# Designing an antibody Fv against a DUF6898 protein

A glutamate set among the leucines of a helix is the most distinctive residue of this site on the target, a DUF6898 domain-containing protein from Rhodospirillales. The site also takes in the N-terminal loop and parts of the strands. All structures and binding effects described here are computed, and none has been measured.

Target sequence: MAGDIDVGEVLFEFIRVGNAVKVTAFHVPTLTEISIVGARGASEAHLKLLGLKRLEYVLAKQRGEG

Starting Fv: VH: QVQLVQSGAEVKKPGASVKVSCKASGYTFTNHGINWVRQATGQGLEWMGGMIIIFDIIGYAQKFQGRVTMTTNTAISTAYMELSSLRSEDTAVYYCVRELPLGPLGLPTGVYDPWGQGTLVTVSS VL: QSVLTQPPSASGTPGQRVTISCSGSSSIGDDTKISWYQQLPGTAPKLLIYSNNKRPSGVPDRFSGSKSGTSASLAIGGLQSEDEADYYCAAPDDNVALLVVFGGGTRLTVL

Numbering is sequential along each chain. At the start, heavy-chain P104, L105 and L107 in CDR-H3 surround that glutamate, target E56. CDR-H2 reaches from target V7 to the near end of the helix at A45, and heavy-chain N31 in CDR-H1 hydrogen-bonds to the backbone of target I5. Each candidate is made from, and compared with, the incumbent, meaning the best design so far.

1. What follows from L to D at position 107 of the heavy chain, where leucine rests against target L52, K53 and E56? The result is a predicted loss, with no reliable pose, and the starting design stays. Although aspartate could in principle pair with K53, it probably gives up nonpolar contact and brings a negative charge close to E56.

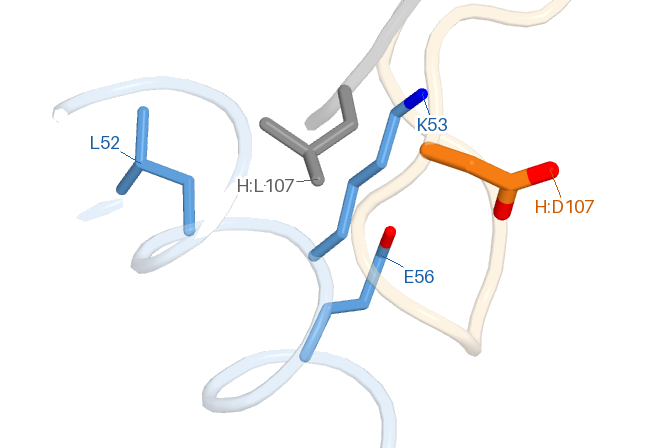
Heavy-chain L to D at position 107, overlaid on the earlier pose, with the old side chain gray, the new one orange and target L52, K53 and E56 blue. The close-ups each come from a single predicted structure, whose polar contacts are dashed; a bond that most other predictions lack is treated as absent in the text.

2. How does heavy-chain L to F at position 107 fare together with light-chain L to V at position 98? The first leucine meets target L52, K53 and E56, while the second grazes target L49. The pair is predicted to impair binding and is dropped. Its placement is uncertain; a rigid ring may fit the helix less well than leucine, but the light-chain substitution could also be responsible.

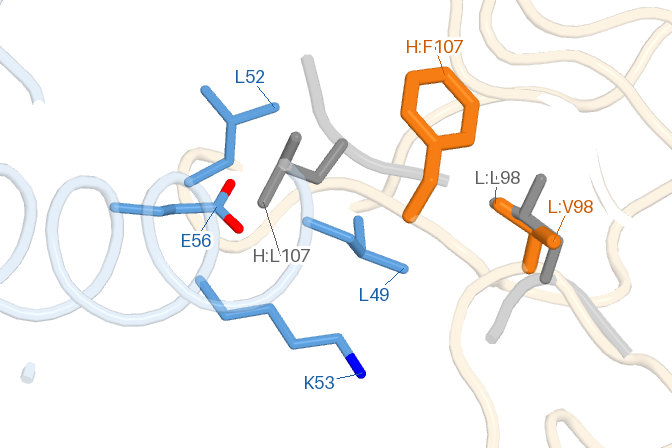
Heavy-chain L to F at position 107 and light-chain L to V at position 98, overlaid on the earlier pose with target L49, L52, K53 and E56.

3. Heavy-chain I58 in CDR-H2 only brushes target A45, so what does I to Y at position 58 do? It brings a predicted loss and is not kept. No dependable pose emerges, and so light an original contact explains little, though the larger ring might disturb the loop.

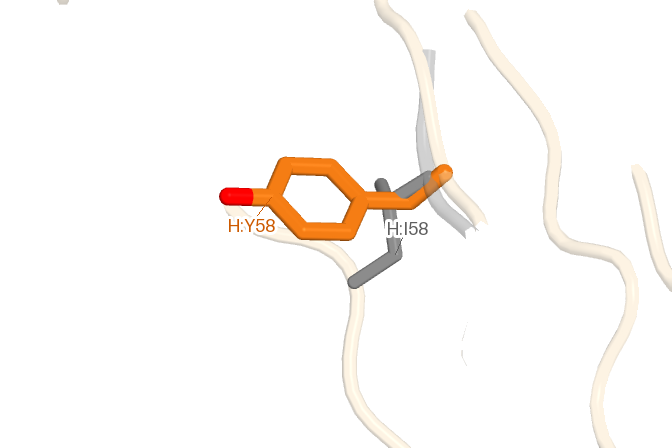
Heavy-chain I to Y at position 58, overlaid on the earlier pose, with no target residue close enough to draw.

4. What about light-chain P to Y at position 56, a CDR-L2 position with no consistent target contact? Predicted binding is about the same, and the incumbent stays. Tyrosine finds no lasting partner either, which suggests that the position lies outside the interface.

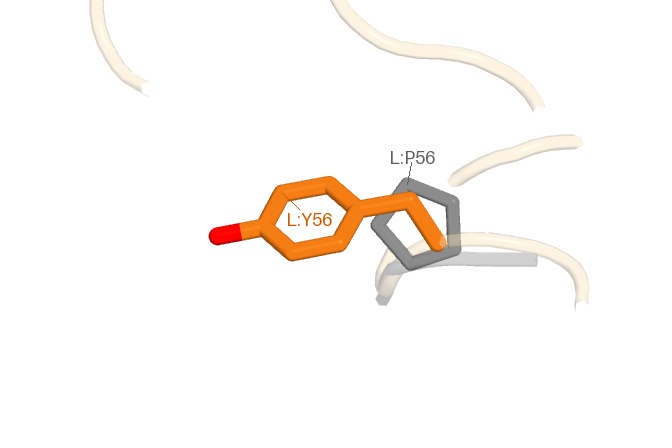
Light-chain P to Y at position 56, with the old binder overlaid on the new pose and no target residue in drawing range.

5. In CDR-H3, heavy-chain G106 lies just within reach of target I5, V7 and E56. What comes of G to Y at position 106? Binding is predicted to suffer, so glycine remains. The candidate cannot be placed with confidence; perhaps the long phenolic side chain fits poorly between the target's loop and helix.

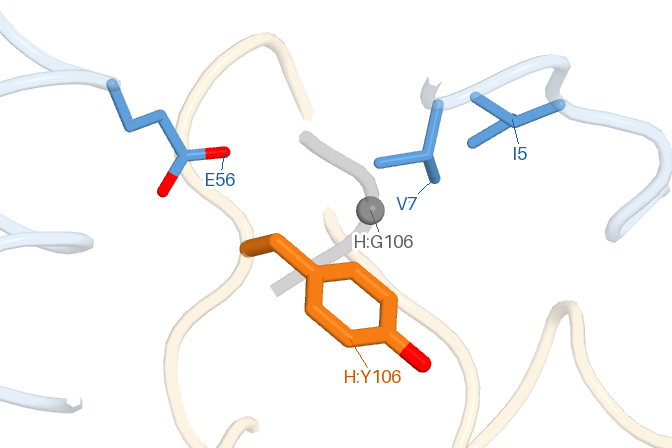
Heavy-chain G to Y at position 106, overlaid on the earlier pose with target I5, V7 and E56.

6. What happens with heavy-chain G to H at position 106 plus light-chain N to M at position 95? The glycine skims target I5, V7 and E56, and the asparagine has no regular partner on the target. This is a predicted gain, and both substitutions enter the incumbent. Heavy-chain H106 now lies against target V7, while light-chain M95 still makes no stable contact. A compact ring covering the valine is a plausible cause, but neither substitution is tested alone.

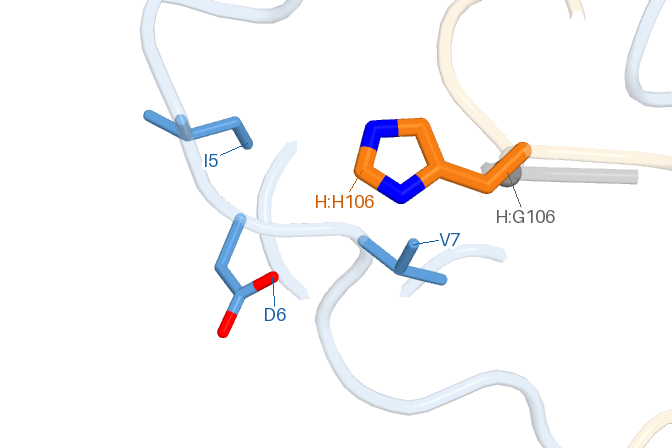
Heavy-chain G to H at position 106, with target I5, D6 and V7.

7. How do heavy-chain I to V at position 57, heavy-chain H to S at position 106 and light-chain A to P at position 97 work together? On the target, the isoleucine contacts A45 and K48, the histidine covers V7, and the alanine brushes H46 and L49. A large predicted loss rules the candidate out, and no trustworthy pose remains. The two smaller side chains may surrender packing, and proline may distort CDR-L3, but their shares cannot be separated.

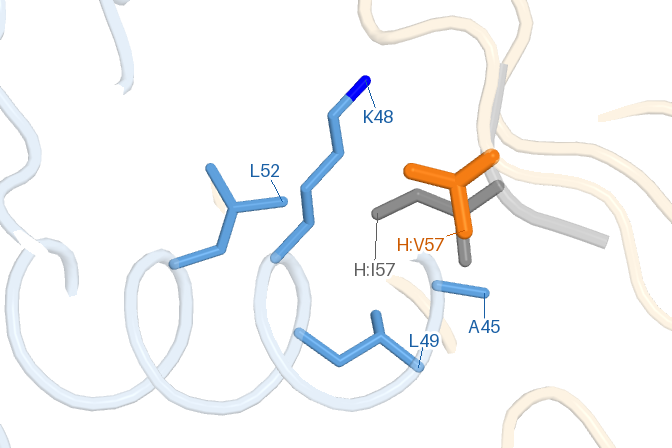
Heavy-chain I to V at position 57, with target A45, K48, L49 and L52.

8. Heavy-chain F55 sits among target V7, V10 and L52. What is the effect of F to I at position 55? It is predicted to impair binding severely, so phenylalanine stays. The new contacts are uncertain, but hydrophobicity alone seems insufficient: a broad, flat ring can probably span this junction of loop, strand and helix where a shorter, branched side chain cannot.

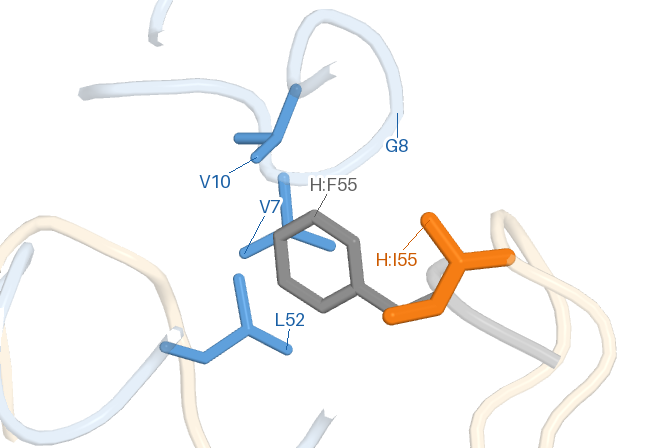
Heavy-chain F to I at position 55, with target V7, G8, V10 and L52.

9. What does light-chain A to V at position 97 do, where alanine only just reaches target H46 and L49? It is predicted to improve binding and is carried forward. Valine settles against target A45 and H46, so its extra methyl groups probably fill space at the start of the helix. Elsewhere, heavy-chain H32 gains contact with target G3, and light-chain D94 forms a salt bridge with target K53.

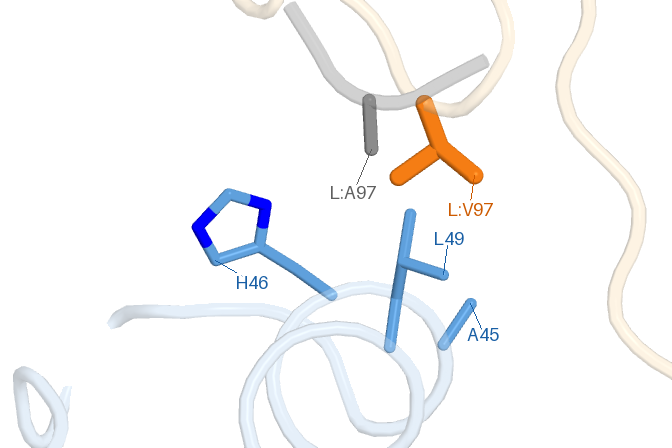
Light-chain A to V at position 97, with target A45, H46 and L49.

10. Heavy-chain P104 lies along target E56, L59, A60 and R63. How does P to I at position 104 compare? A predicted gain makes this candidate the incumbent. Isoleucine keeps the contacts with L59, A60 and R63 and adds a backbone hydrogen bond to E56, plausibly using the amide hydrogen that proline lacks. Heavy-chain P108 also meets target L49, while heavy-chain G103 loses its backbone bond to E56 and the light-chain D94 salt bridge disappears. The gain probably reflects the balance of these shifts.

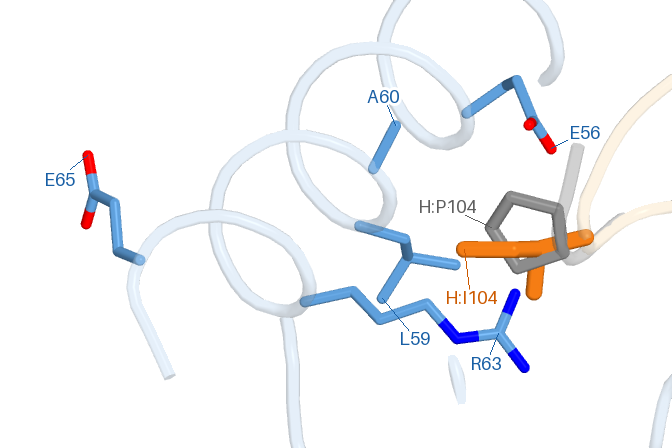
Heavy-chain P to I at position 104, with target E56, L59, A60, R63 and E65.

11. What results from heavy-chain N to L at position 31 with light-chain D to Y at position 94? In the incumbent, the asparagine lightly touches target D4 through V7, and the aspartate grazes target H46. The predicted loss is large, and neither is kept. Leucine rests on target V7, and tyrosine skims target H46 and K53. These contacts do not explain the loss, though replacing polar groups near charged target residues may be costly.

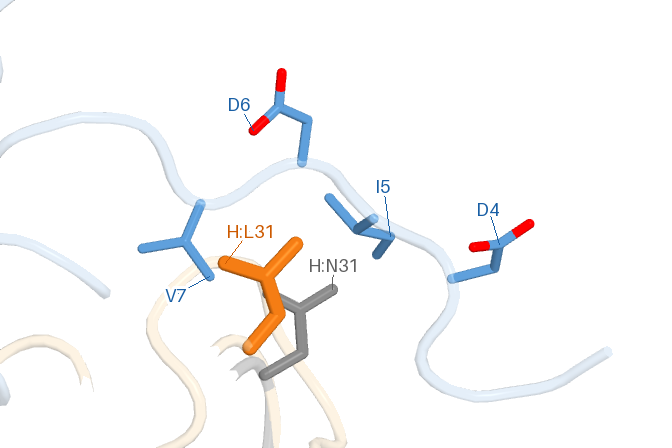
Heavy-chain N to L at position 31, with target D4, I5, D6 and V7.

12. Heavy-chain I104 has a backbone hydrogen bond to target E56 and leans on L59, A60 and R63. What happens on changing I to L at position 104? The isomer is predicted to impair binding greatly and is discarded. Leucine keeps the hydrogen bond and the contacts with L59 and R63, but loses A60. Branching close to the backbone may matter for fit or loop shape, although this small difference hardly accounts for so large an effect.

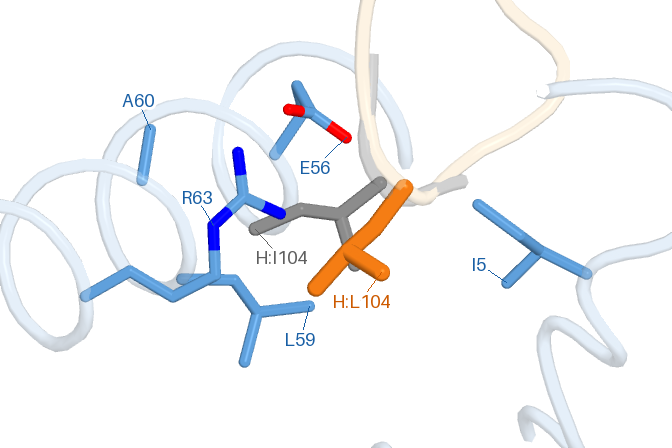
Heavy-chain I to L at position 104, with target I5, E56, L59, A60 and R63.

13. How does the heavy chain respond to I to D at position 52, F to W at position 55 and G to Y at position 103? The isoleucine brushes target L49, and the glycine brushes target E56. The phenylalanine contacts target V7, V10 and L52, with a backbone hydrogen bond to K48. The incumbent stands, as the candidate shows a large predicted loss and no convincing pose. A charge beside L49 or crowding by either new ring could be to blame.

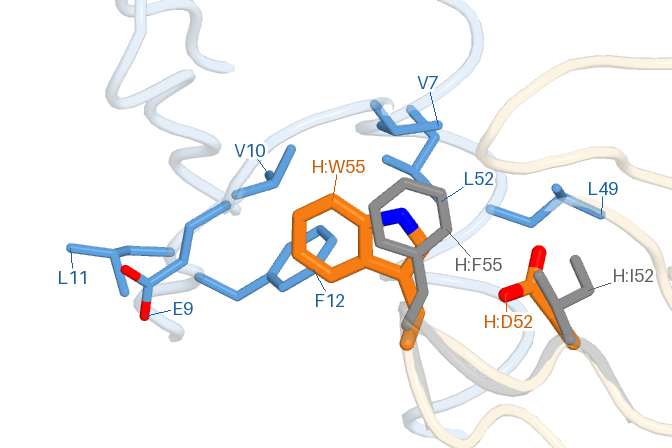
Heavy-chain F to W at position 55 and I to D at position 52, overlaid on the earlier pose with target V7, E9, V10, L11, F12, L49 and L52.

14. What comes of heavy-chain T to L at position 28, I to P at position 53 and I to P at position 104? T28 touches target D4 and has a backbone hydrogen bond to it, I53 has no persistent contact, and I104 engages target E56, L59, A60 and R63. Together they give a predicted gain, and all are adopted. Heavy-chain L28 keeps the D4 interactions and reaches target D6, P53 stays out of contact, and P104 meets target E56 and A60 without the hydrogen bond. Heavy-chain N31 now rests on target V7 and bonds to its backbone, and heavy-chain H32 hydrogen-bonds to target D4. Meanwhile, heavy-chain I57 and L105 lose target A45 and L52, respectively. A closer fit of CDR-H1 to the target's loop may outweigh giving up isoleucine at 104, but no single substitution can be credited.

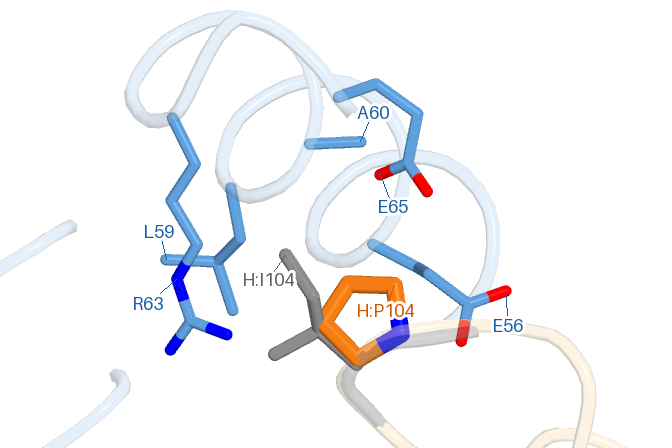
Heavy-chain I to P at position 104, with target E56, L59, A60, R63 and E65.

15. Heavy-chain L105 lies against target L55, E56 and L59, with a backbone hydrogen bond to E56. What does L to S at position 105 do? Predicted binding falls sharply, and leucine is retained. With no reliable pose to inspect, the likely explanation is that small, polar serine cannot cover the helix's leucines.

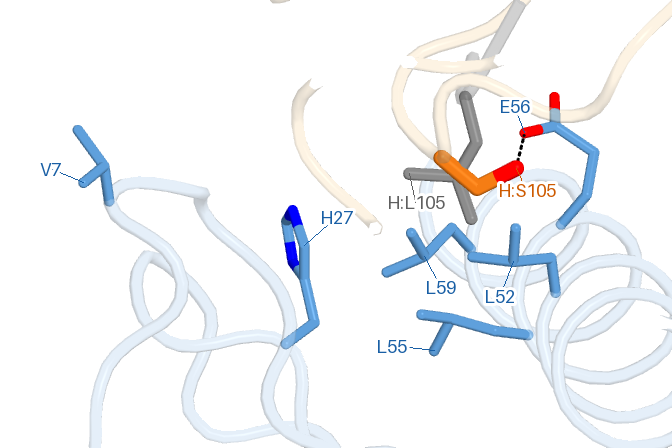
Heavy-chain L to S at position 105, with target V7, H27, L52, L55, E56 and L59.

16. What is the effect of heavy-chain T to N at position 109, where threonine has no sustained target contact? The prediction is essentially unchanged, and the incumbent is kept. Asparagine also stays clear of the target, so this polar exchange probably leaves the interface alone.

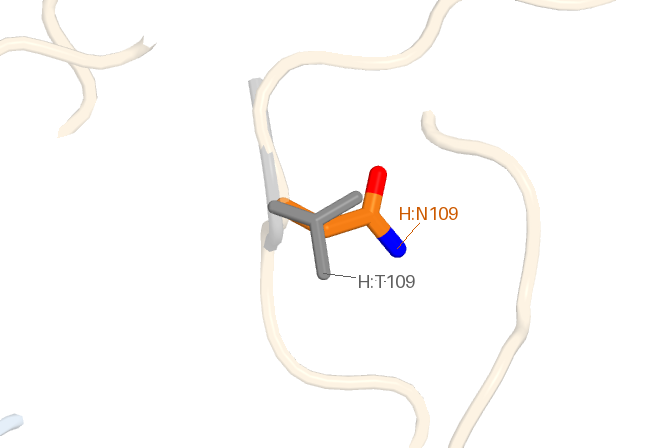
Heavy-chain T to N at position 109, with no target residue near enough to show.

17. How do heavy-chain P to E at position 104, H to F at position 106 and P to W at position 108 fare? P104 contacts target E56 and A60, H106 covers target V7 and has a backbone hydrogen bond to E56, and P108 rests on target L49. The combination is predicted to impair binding severely and is rejected. Its pose is unresolved; repulsion between the new glutamate and E56 is one possible cause, and aromatic bulk in the loop is another.

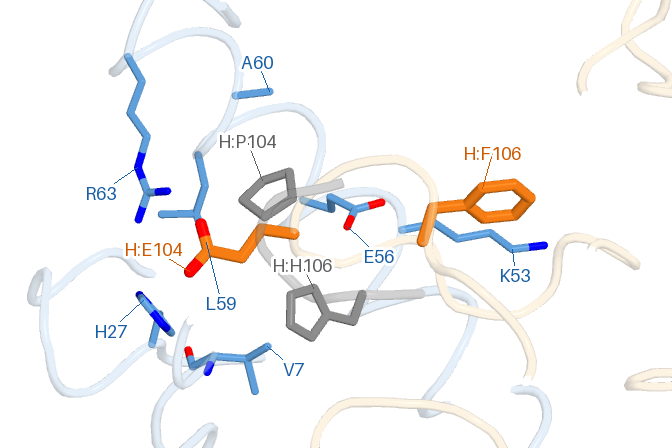
Heavy-chain H to F at position 106 and P to E at position 104, overlaid on the earlier pose with target V7, H27, K53, E56, L59, A60 and R63.

The best design overall is candidate 14, with a large predicted gain over the start and a confidently modelled interface. It carries heavy-chain L28, P53 and H106 and light-chain M95 and V97, while heavy-chain position 104 is back to its original proline.

Final Fv: VH: QVQLVQSGAEVKKPGASVKVSCKASGYLFTNHGINWVRQATGQGLEWMGGMIPIFDIIGYAQKFQGRVTMTTNTAISTAYMELSSLRSEDTAVYYCVRELPLGPLHLPTGVYDPWGQGTLVTVSS VL: QSVLTQPPSASGTPGQRVTISCSGSSSIGDDTKISWYQQLPGTAPKLLIYSNNKRPSGVPDRFSGSKSGTSASLAIGGLQSEDEADYYCAAPDDMVVLLVVFGGGTRLTVL

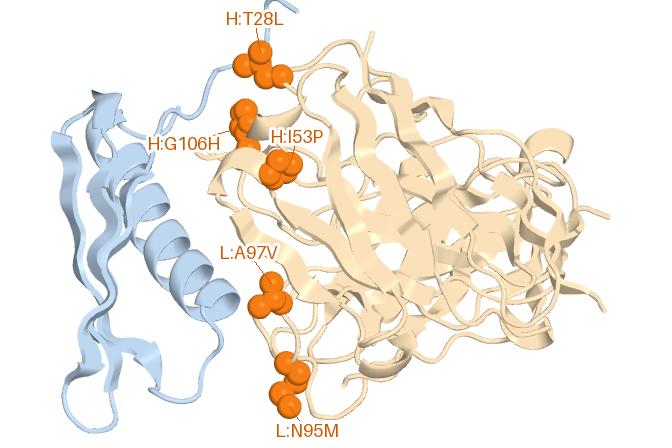
The whole final complex, with the target pale blue, the binder pale orange and side chains that differ from the start as orange spheres.

The predictions favor nonpolar cover along the target's helix. Heavy-chain L105 lies against target L55 and L59, heavy-chain L107 against target L52 and K53, and heavy-chain I57 and P108 against target L49. At the start of the helix, valine is preferred to alanine at light-chain position 97. Target E56 takes its hydrogen bonds from the CDR-H3 backbone. At heavy-chain position 104, isoleucine beats proline and leucine in direct comparisons, though proline serves in the best combination.

Toward the target's N-terminal loop, the predictions favor phenylalanine at heavy-chain position 55, over target V10 and L52. They also support heavy-chain H106 and N31 on target V7 and heavy-chain L28 beside target D4 and D6, although that evidence comes from combined substitutions. They argue against shrinking heavy-chain F55, putting small polar or acidic side chains in place of heavy-chain L105 or L107, and placing tyrosine at heavy-chain position 58 or 106.